# Reading the interface of a minibinder for a PRD domain protein

The target is a PRD domain-containing protein from *Proteus mirabilis*, possibly a single domain of it.

Target sequence: MTHFIQSITNIVKYYLNIEYDIGSLNYRRFVTHLRYFSIRLFSQPENDHEPLENELLDIIKDKYHQPYMCCLKISKFIKDKYNCTLDDNEILYLIIHIAKIAEDNKKMNK

Its site is mostly helical, with hydrophobic and aromatic side chains among charged ones. The binder has 66 residues and meets it with two helices and their connecting loop.

Starting binder: SEEDYIELERLRESIYSNLRSLYERELREASPEDVDDVNELMAWVVRIANRYLEQRRREIERRARQ

Here is the predicted structure of the unmutated complex.
Amino acid sequence: MTHFIQSITNIVKYYLNIEYDIGSLNYRRFVTHLRYFSIRLFSQPENDHEPLENELLDIIKDKYHQPYMCCLKISKFIKDKYNCTLDDNEILYLIIHIAKIAEDNKKMNK
Amino acid sequence: SEEDYIELERLRESIYSNLRSLYERELREASPEDVDDVNELMAWVVRIANRYLEQRRREIERRARQ
């Protein structure tokens, strides 16, 4: 679990070239989400919920293109390391959390 | 046109179905102390979705006036 979370937070840090504010609410929320995400990912069988067309995801990935590209890196890491595939809801939540972190980082680096 | 409004309603229903699925999964697995965080994140996503839908509605109305 811990190395899973560290690997993902490192991908985000490296890809977006940011520094985390570890004391921030959005960082805590991101780490908390990654904990629940890991539990879901490693405990459930796959393939029973093939996504239908997900128009919400299309909107979000357009609005937050760089966080979405970061999530593609995360998806590849998870597939390569754990042979797991993310569904659309997991990708959507990752985009949103990463977007919030990226916004916080812009304010911090001003 | 009537076709534009029908498509907008289909889009709205699709987006809200996606939102419901997302919310239900996160809420089911969240600890009680994390529910406020899930609700706040969902509120943010809902605002984004509603803003998008309002944009599409205004576009349809603009075209109808031309």

All structures and binding outcomes here are computed predictions, not measurements. Each design makes replacements in the working design, the best binder so far.

## Design 1

How would you characterise the impact of p.Arg10Tyr with p.Val45Leu on the bound state?

Prediction: It is destabilised. Binder position 10 loses its salt bridge to target Glu55, while position 45 keeps target Ile96 but trades Leu56 for Ile60. Either change could be responsible, and neither is kept.

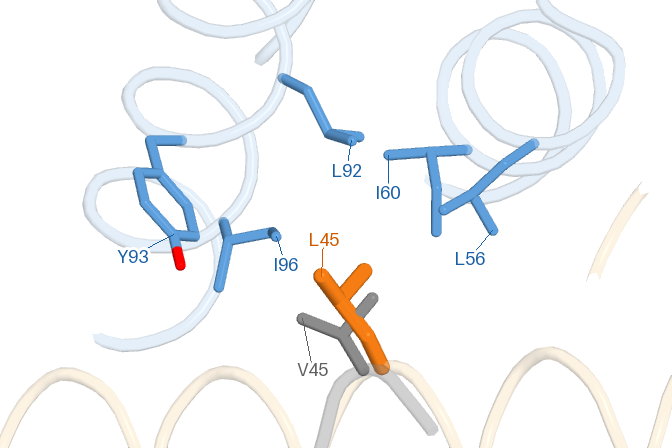
p.Val45Leu near target Leu56, Ile60 and Ile96, with the old side chain gray, the new orange and target residues blue. Throughout, dashed lines are the polar contacts of just the one model drawn; the text goes by what most predictions agree on, which may be fewer bonds.

## Design 2

Does the variant with p.Glu26Ile and p.Ala30Arg retain, exceed or fall short of the working design's binding?

Prediction: It exceeds it. Binder position 26 gives up a salt bridge to target Arg40 but still rests against Tyr93. In the binder's loop, Arg30 lies against target Tyr36, which alanine only grazes. Both replacements are carried forward, their separate contributions unresolved here.

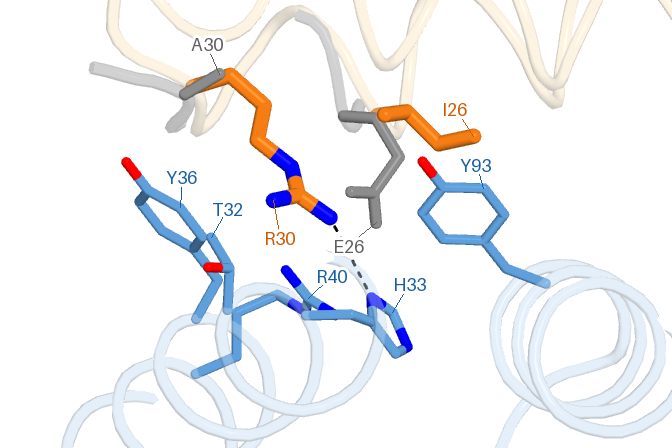
p.Glu26Ile and p.Ala30Arg near target Tyr36, Arg40 and Tyr93.

## Design 3

Is binding worse or better with p.Glu29Val?

Prediction: Far worse. Binder Glu29 lies against target Arg40, and a short, uncharged valine plausibly suits that positive neighbour less. The variant cannot be placed reliably, so its contacts are unknown.

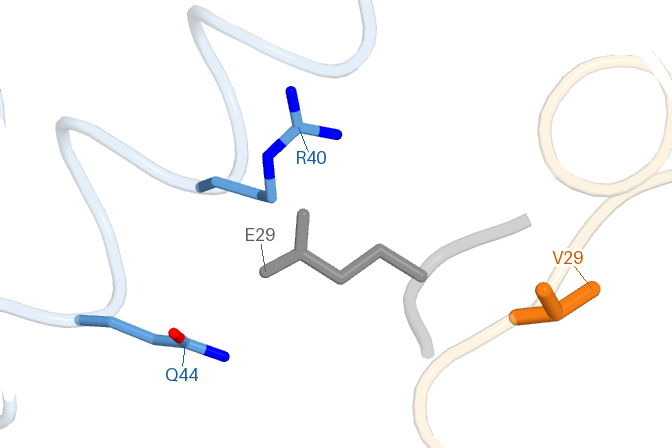
p.Glu29Val near target Arg40 and Gln44.

## Design 4

In which direction do p.Arg25Asn and p.Arg30Asn shift affinity?

Prediction: Neither; affinity is likely about unchanged. Binder position 25 loses salt bridges to target Asp87 and Glu90, and position 30 now only brushes target Tyr36. Relief of repulsion from target Arg40 may compensate. The working design stays.

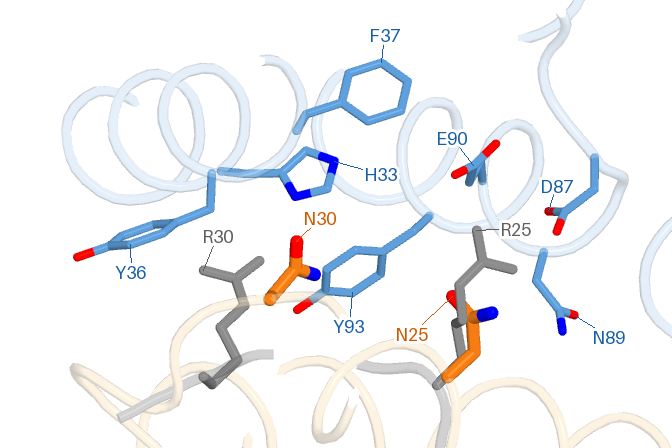
p.Arg25Asn and p.Arg30Asn near target Tyr36, Asp87 and Glu90.

## Design 5

Is the p.Ile26Leu variant a stronger or weaker binder than the working design?

Prediction: A weaker one. Both isomers touch target Tyr93, but binder Asn18 loses contact with target Asn54, and binder Ser21 and Leu22 with target Asn89. Leucine's different branching may shift how the helix sits.

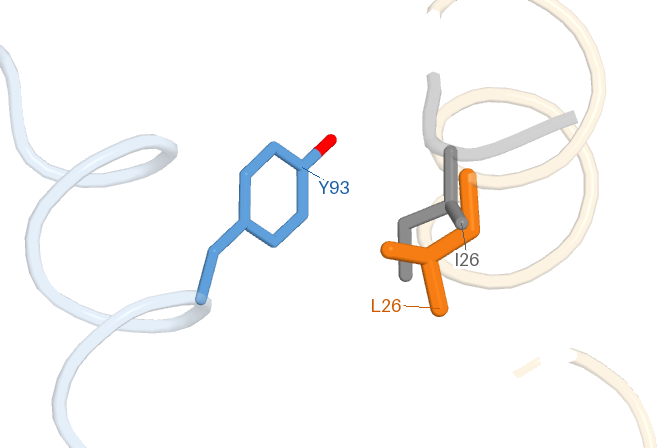
p.Ile26Leu beside target Tyr93.

## Design 6

How does p.Ile26Ser look for binding?

Prediction: Unremarkable, with binding about unchanged. Serine still touches target Tyr93 and adds a hydrogen bond to it. Binder Asp34 gains a salt bridge to target Arg40 as binder Arg25 loses one to target Asp87, so gains and losses may cancel. Isoleucine stays.

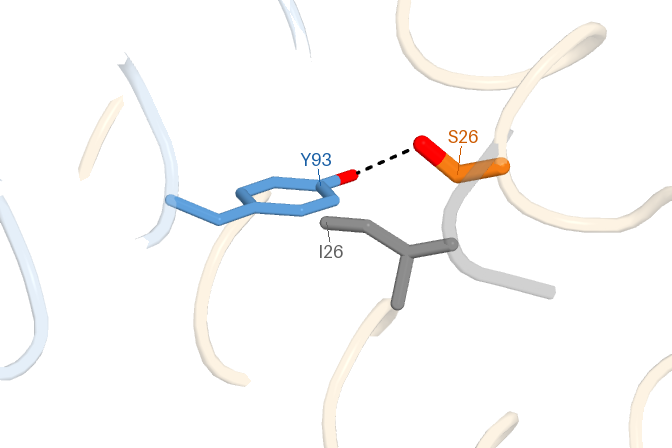
p.Ile26Ser beside target Tyr93.

## Design 7

What does p.Leu41Met do to the bound state?

Prediction: It stabilises it. On the binder's second helix, both side chains meet target Tyr93, Ile96, His97 and Lys100, though flexible, unbranched methionine may fit them more closely. Binder Arg28 also gains a salt bridge to target Asp48. Met41 is carried forward.

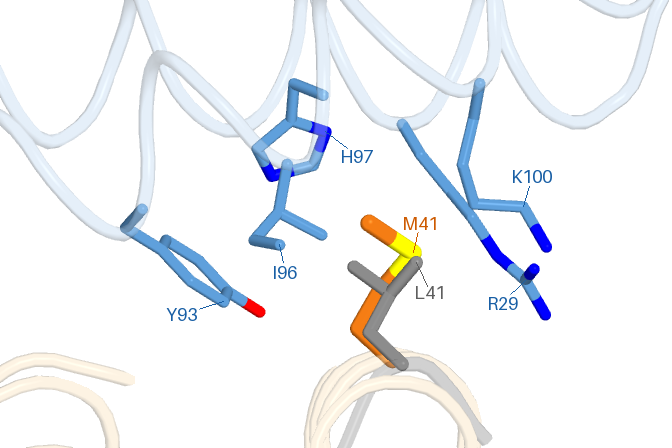
p.Leu41Met among target Tyr93, Ile96, His97 and Lys100.

## Design 8

Does p.Ile15Trp retain, exceed or fall short of the working design's binding?

Prediction: It falls far short. Isoleucine touches target Ile59, and tryptophan adds Glu55 and Leu56. However, binder Asn18 loses its hydrogen bond to the backbone of target Glu55, suggesting that the bulky ring displaces its neighbours.

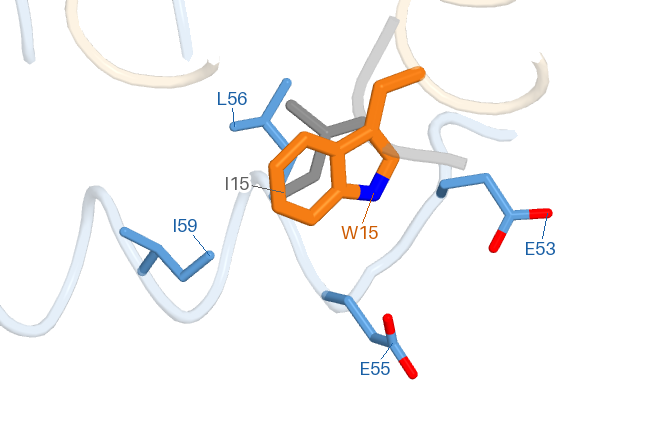
p.Ile15Trp near target Glu55, Leu56 and Ile59.

## Design 9

Is binding worse or better with p.Arg25Tyr and p.Val46Ala?

Prediction: Much worse. Binder Arg25 pairs with target Asp87, whereas binder Val46 has no lasting target contact. No dependable arrangement emerges for the variant, leaving the cause open. Since asparagine is tolerated at position 25, lost charge alone seems insufficient.

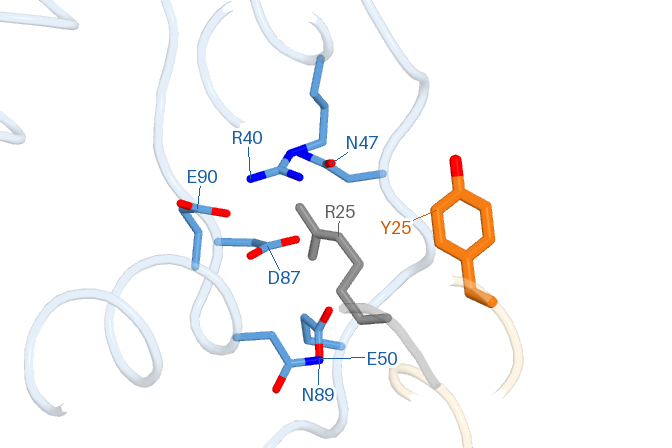
p.Arg25Tyr, overlaid on the working design's pose, near target Arg40, Asp87 and Glu90.

## Design 10

Which way do p.Asn18Gln and p.Asp34Glu move affinity?

Prediction: Downward; affinity likely drops sharply. Binder Asn18 hydrogen-bonds to the backbone of target Glu55 and Leu56. Glutamine still bonds to Glu55 but keeps only the Leu56 backbone bond. Binder position 34 loses its hydrogen bond to target Tyr36. Each side chain grows by one carbon, which may spoil the bonding geometry.

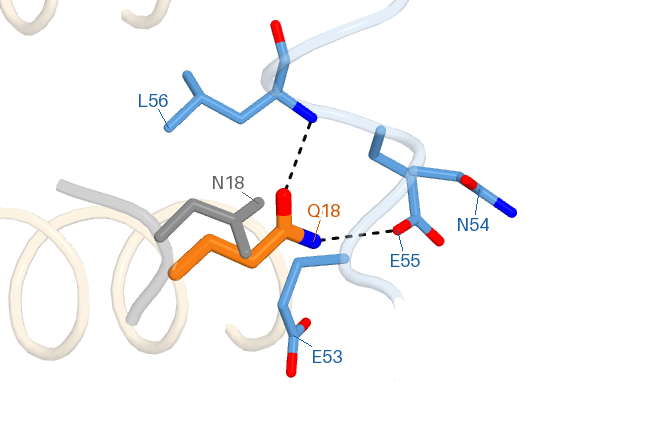
p.Asn18Gln near target Asn54, Glu55 and Leu56.

## Design 11

Do p.Ile15Leu and p.Arg30Thr make a stronger binder or a weaker one?

Prediction: A stronger binder. Binder Leu15 reaches target Glu55 and Leu56 as well as Ile59, while binder Thr30 retains little contact with target Tyr36. Leucine may cover the same patch as tryptophan without crowding it, although its effect is not isolated. Both replacements are carried forward.

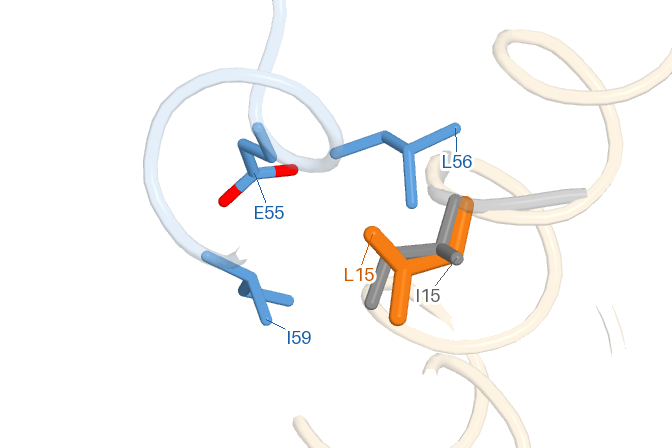
p.Ile15Leu near target Glu55, Leu56 and Ile59.

## Design 12

How do p.Arg25Leu and p.Ser31Val look for binding?

Prediction: Unremarkable, with little change. Binder position 25 exchanges its salt bridges for packing against target Arg40, Asn89 and Glu90, perhaps an even trade. Binder Val31 lacks serine's hydroxyl but keeps the backbone hydrogen bond to target Tyr36. Neither is adopted.

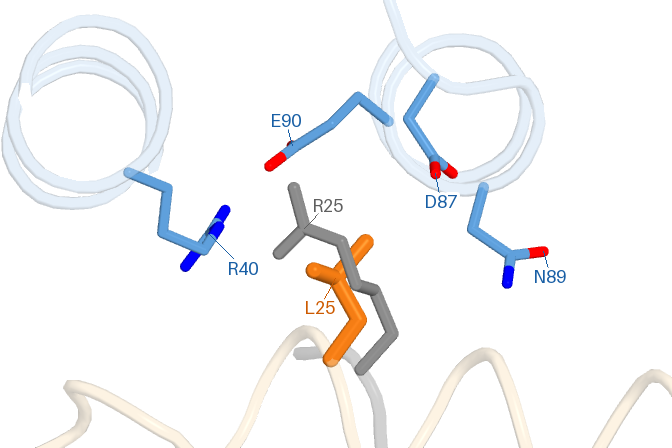
p.Arg25Leu near target Arg40, Asp87, Asn89 and Glu90.

## Design 13

How does p.Ile26Glu affect the bound state?

Prediction: It is destabilised. Restoring glutamate recovers the salt bridge to target Arg40 and keeps contact with Tyr93, but brings a negative charge near target Glu90. Repulsion and the cost of shedding water may outweigh the bridge.

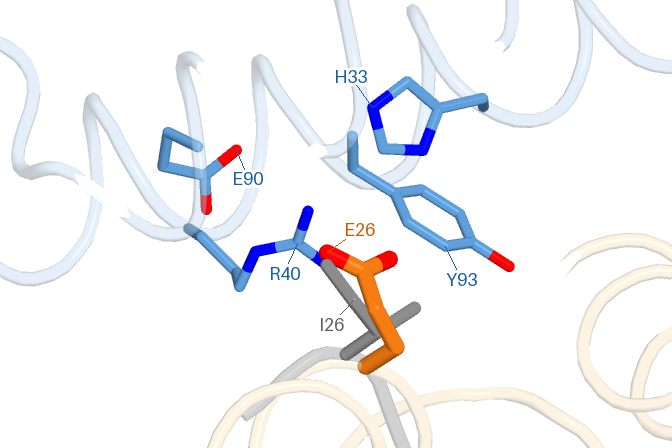
p.Ile26Glu near target Arg40, Glu90 and Tyr93.

## Design 14

Does p.Asn18Tyr match, exceed or fall short of the working design's binding?

Prediction: It falls short by a wide margin. Tyrosine touches more residues and hydrogen-bonds to target Asn89, but both bonds to the backbone of target Glu55 and Leu56 disappear. Extra packing apparently cannot replace them.

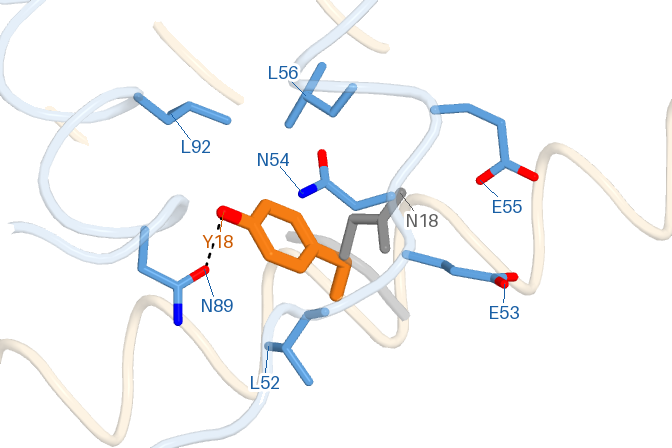
p.Asn18Tyr near target Glu55, Leu56, Asn89 and Leu92.

## Design 15

Is binding worse or better with p.Asn18Gln and p.Asp34Glu, now that the binder carries Leu15 and Thr30?

Prediction: Far worse again. The same hydrogen bonds to target Tyr36 and the Glu55 backbone are lost. Side-chain length seems to matter in both settings, though the blame cannot be divided between the replacements.

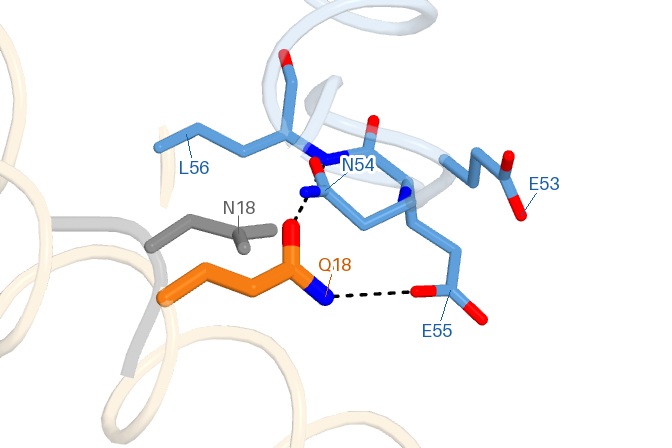
p.Asn18Gln beside target Glu53 through Leu56.

## Design 16

In which direction do p.Ser21Arg and p.Gln55Arg shift affinity?

Prediction: Steeply downward. Binder Ser21 hydrogen-bonds to target Asn89, while binder Gln55 makes no persistent target contact. Arginine may be too large at position 21, but the variant's placement is too uncertain to tell.

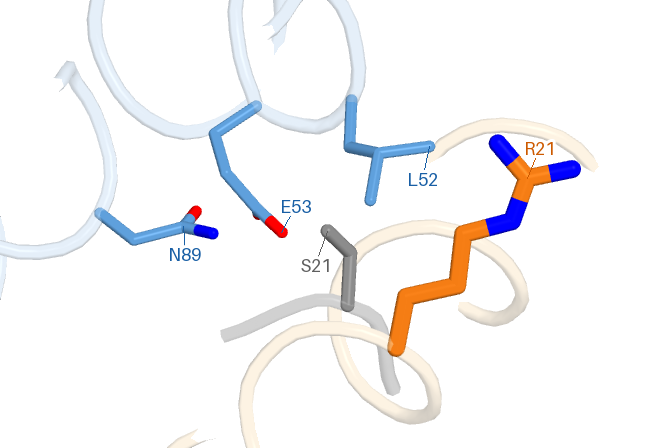
p.Ser21Arg near target Leu52, Glu53 and Asn89.

## Design 17

Which better describes the p.Ser14Val variant, a stronger binder or a weaker one?

Prediction: Neither; it binds about equivalently. Valine rests against target Glu55 where serine forms a hydrogen bond, and binder Arg10 loses its salt bridge there. Packing may substitute for these polar contacts. Serine stays.

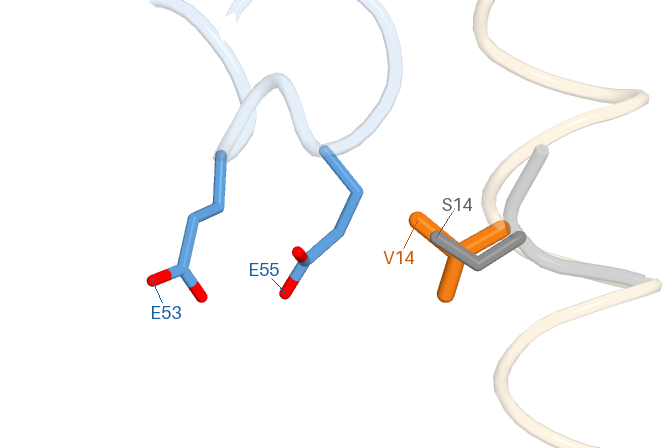
p.Ser14Val near target Glu53 and Glu55.

## Design 18

How does p.Ile26Trp look for binding?

Prediction: Very poor; binding deteriorates greatly. Tryptophan reaches target Leu92 as well as Tyr93, but binder Leu22 loses target Tyr93, and binder Ser21 and Ser31 each lose a hydrogen bond. The large ring probably disturbs the surrounding fit.

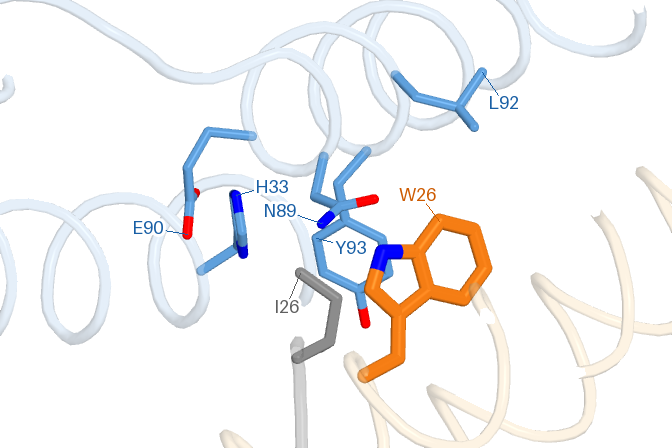
p.Ile26Trp near target Asn89, Leu92 and Tyr93.

## Design 19

What impact does p.Arg20Leu have on the bound state?

Prediction: It is essentially unaltered. Neither side chain at this first-helix position steadily engages the target, which likely explains the indifference. Arginine stays.

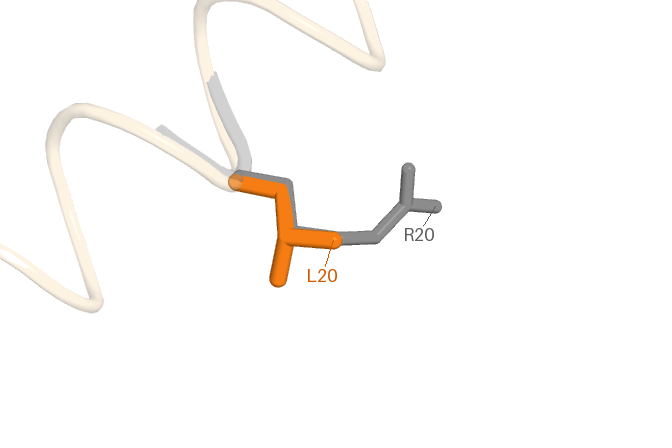
p.Arg20Leu, with no target residue close enough to draw.

## What the predictions favor

The best overall is Design 11, predicted to bind far better than the start, with a confidently modelled interface. It carries p.Ile15Leu, p.Glu26Ile, p.Ala30Thr and p.Leu41Met.

Final binder: SEEDYIELERLRESLYSNLRSLYERILRETSPEDVDDVNEMMAWVVRIANRYLEQRRREIERRARQ

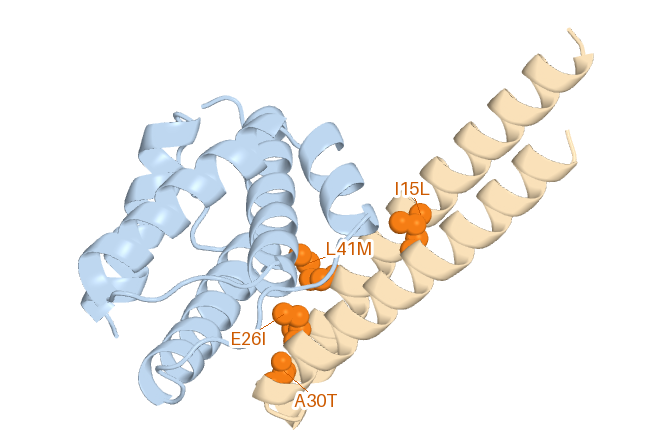
The final complex, with the target pale blue, the binder pale orange and side chains that differ from the start as orange spheres.

The predictions favor moderately sized hydrophobic side chains on the binder: Leu15 against target Leu56 and Ile59, Ile26 against target Tyr93, and Met41 beside target Ile96 and His97. At position 26, fit appears to matter more than hydrophobicity, since serine does about as well and leucine does worse.

They also favor keeping the binder's polar anchors, most clearly Asn18 on the backbone of target Glu55 and Leu56, and Glu29 beside target Arg40. Paired replacements suggest, less firmly, keeping binder Ser21 for target Asn89 and binder Asp34 for target Tyr36.

Binder positions 14 and 20 appear more forgiving, as does 25 with asparagine or leucine. The predictions disfavor glutamate at 26 and large aromatic rings at 15, 18 or 26, which touch more of the target but cost existing hydrogen bonds.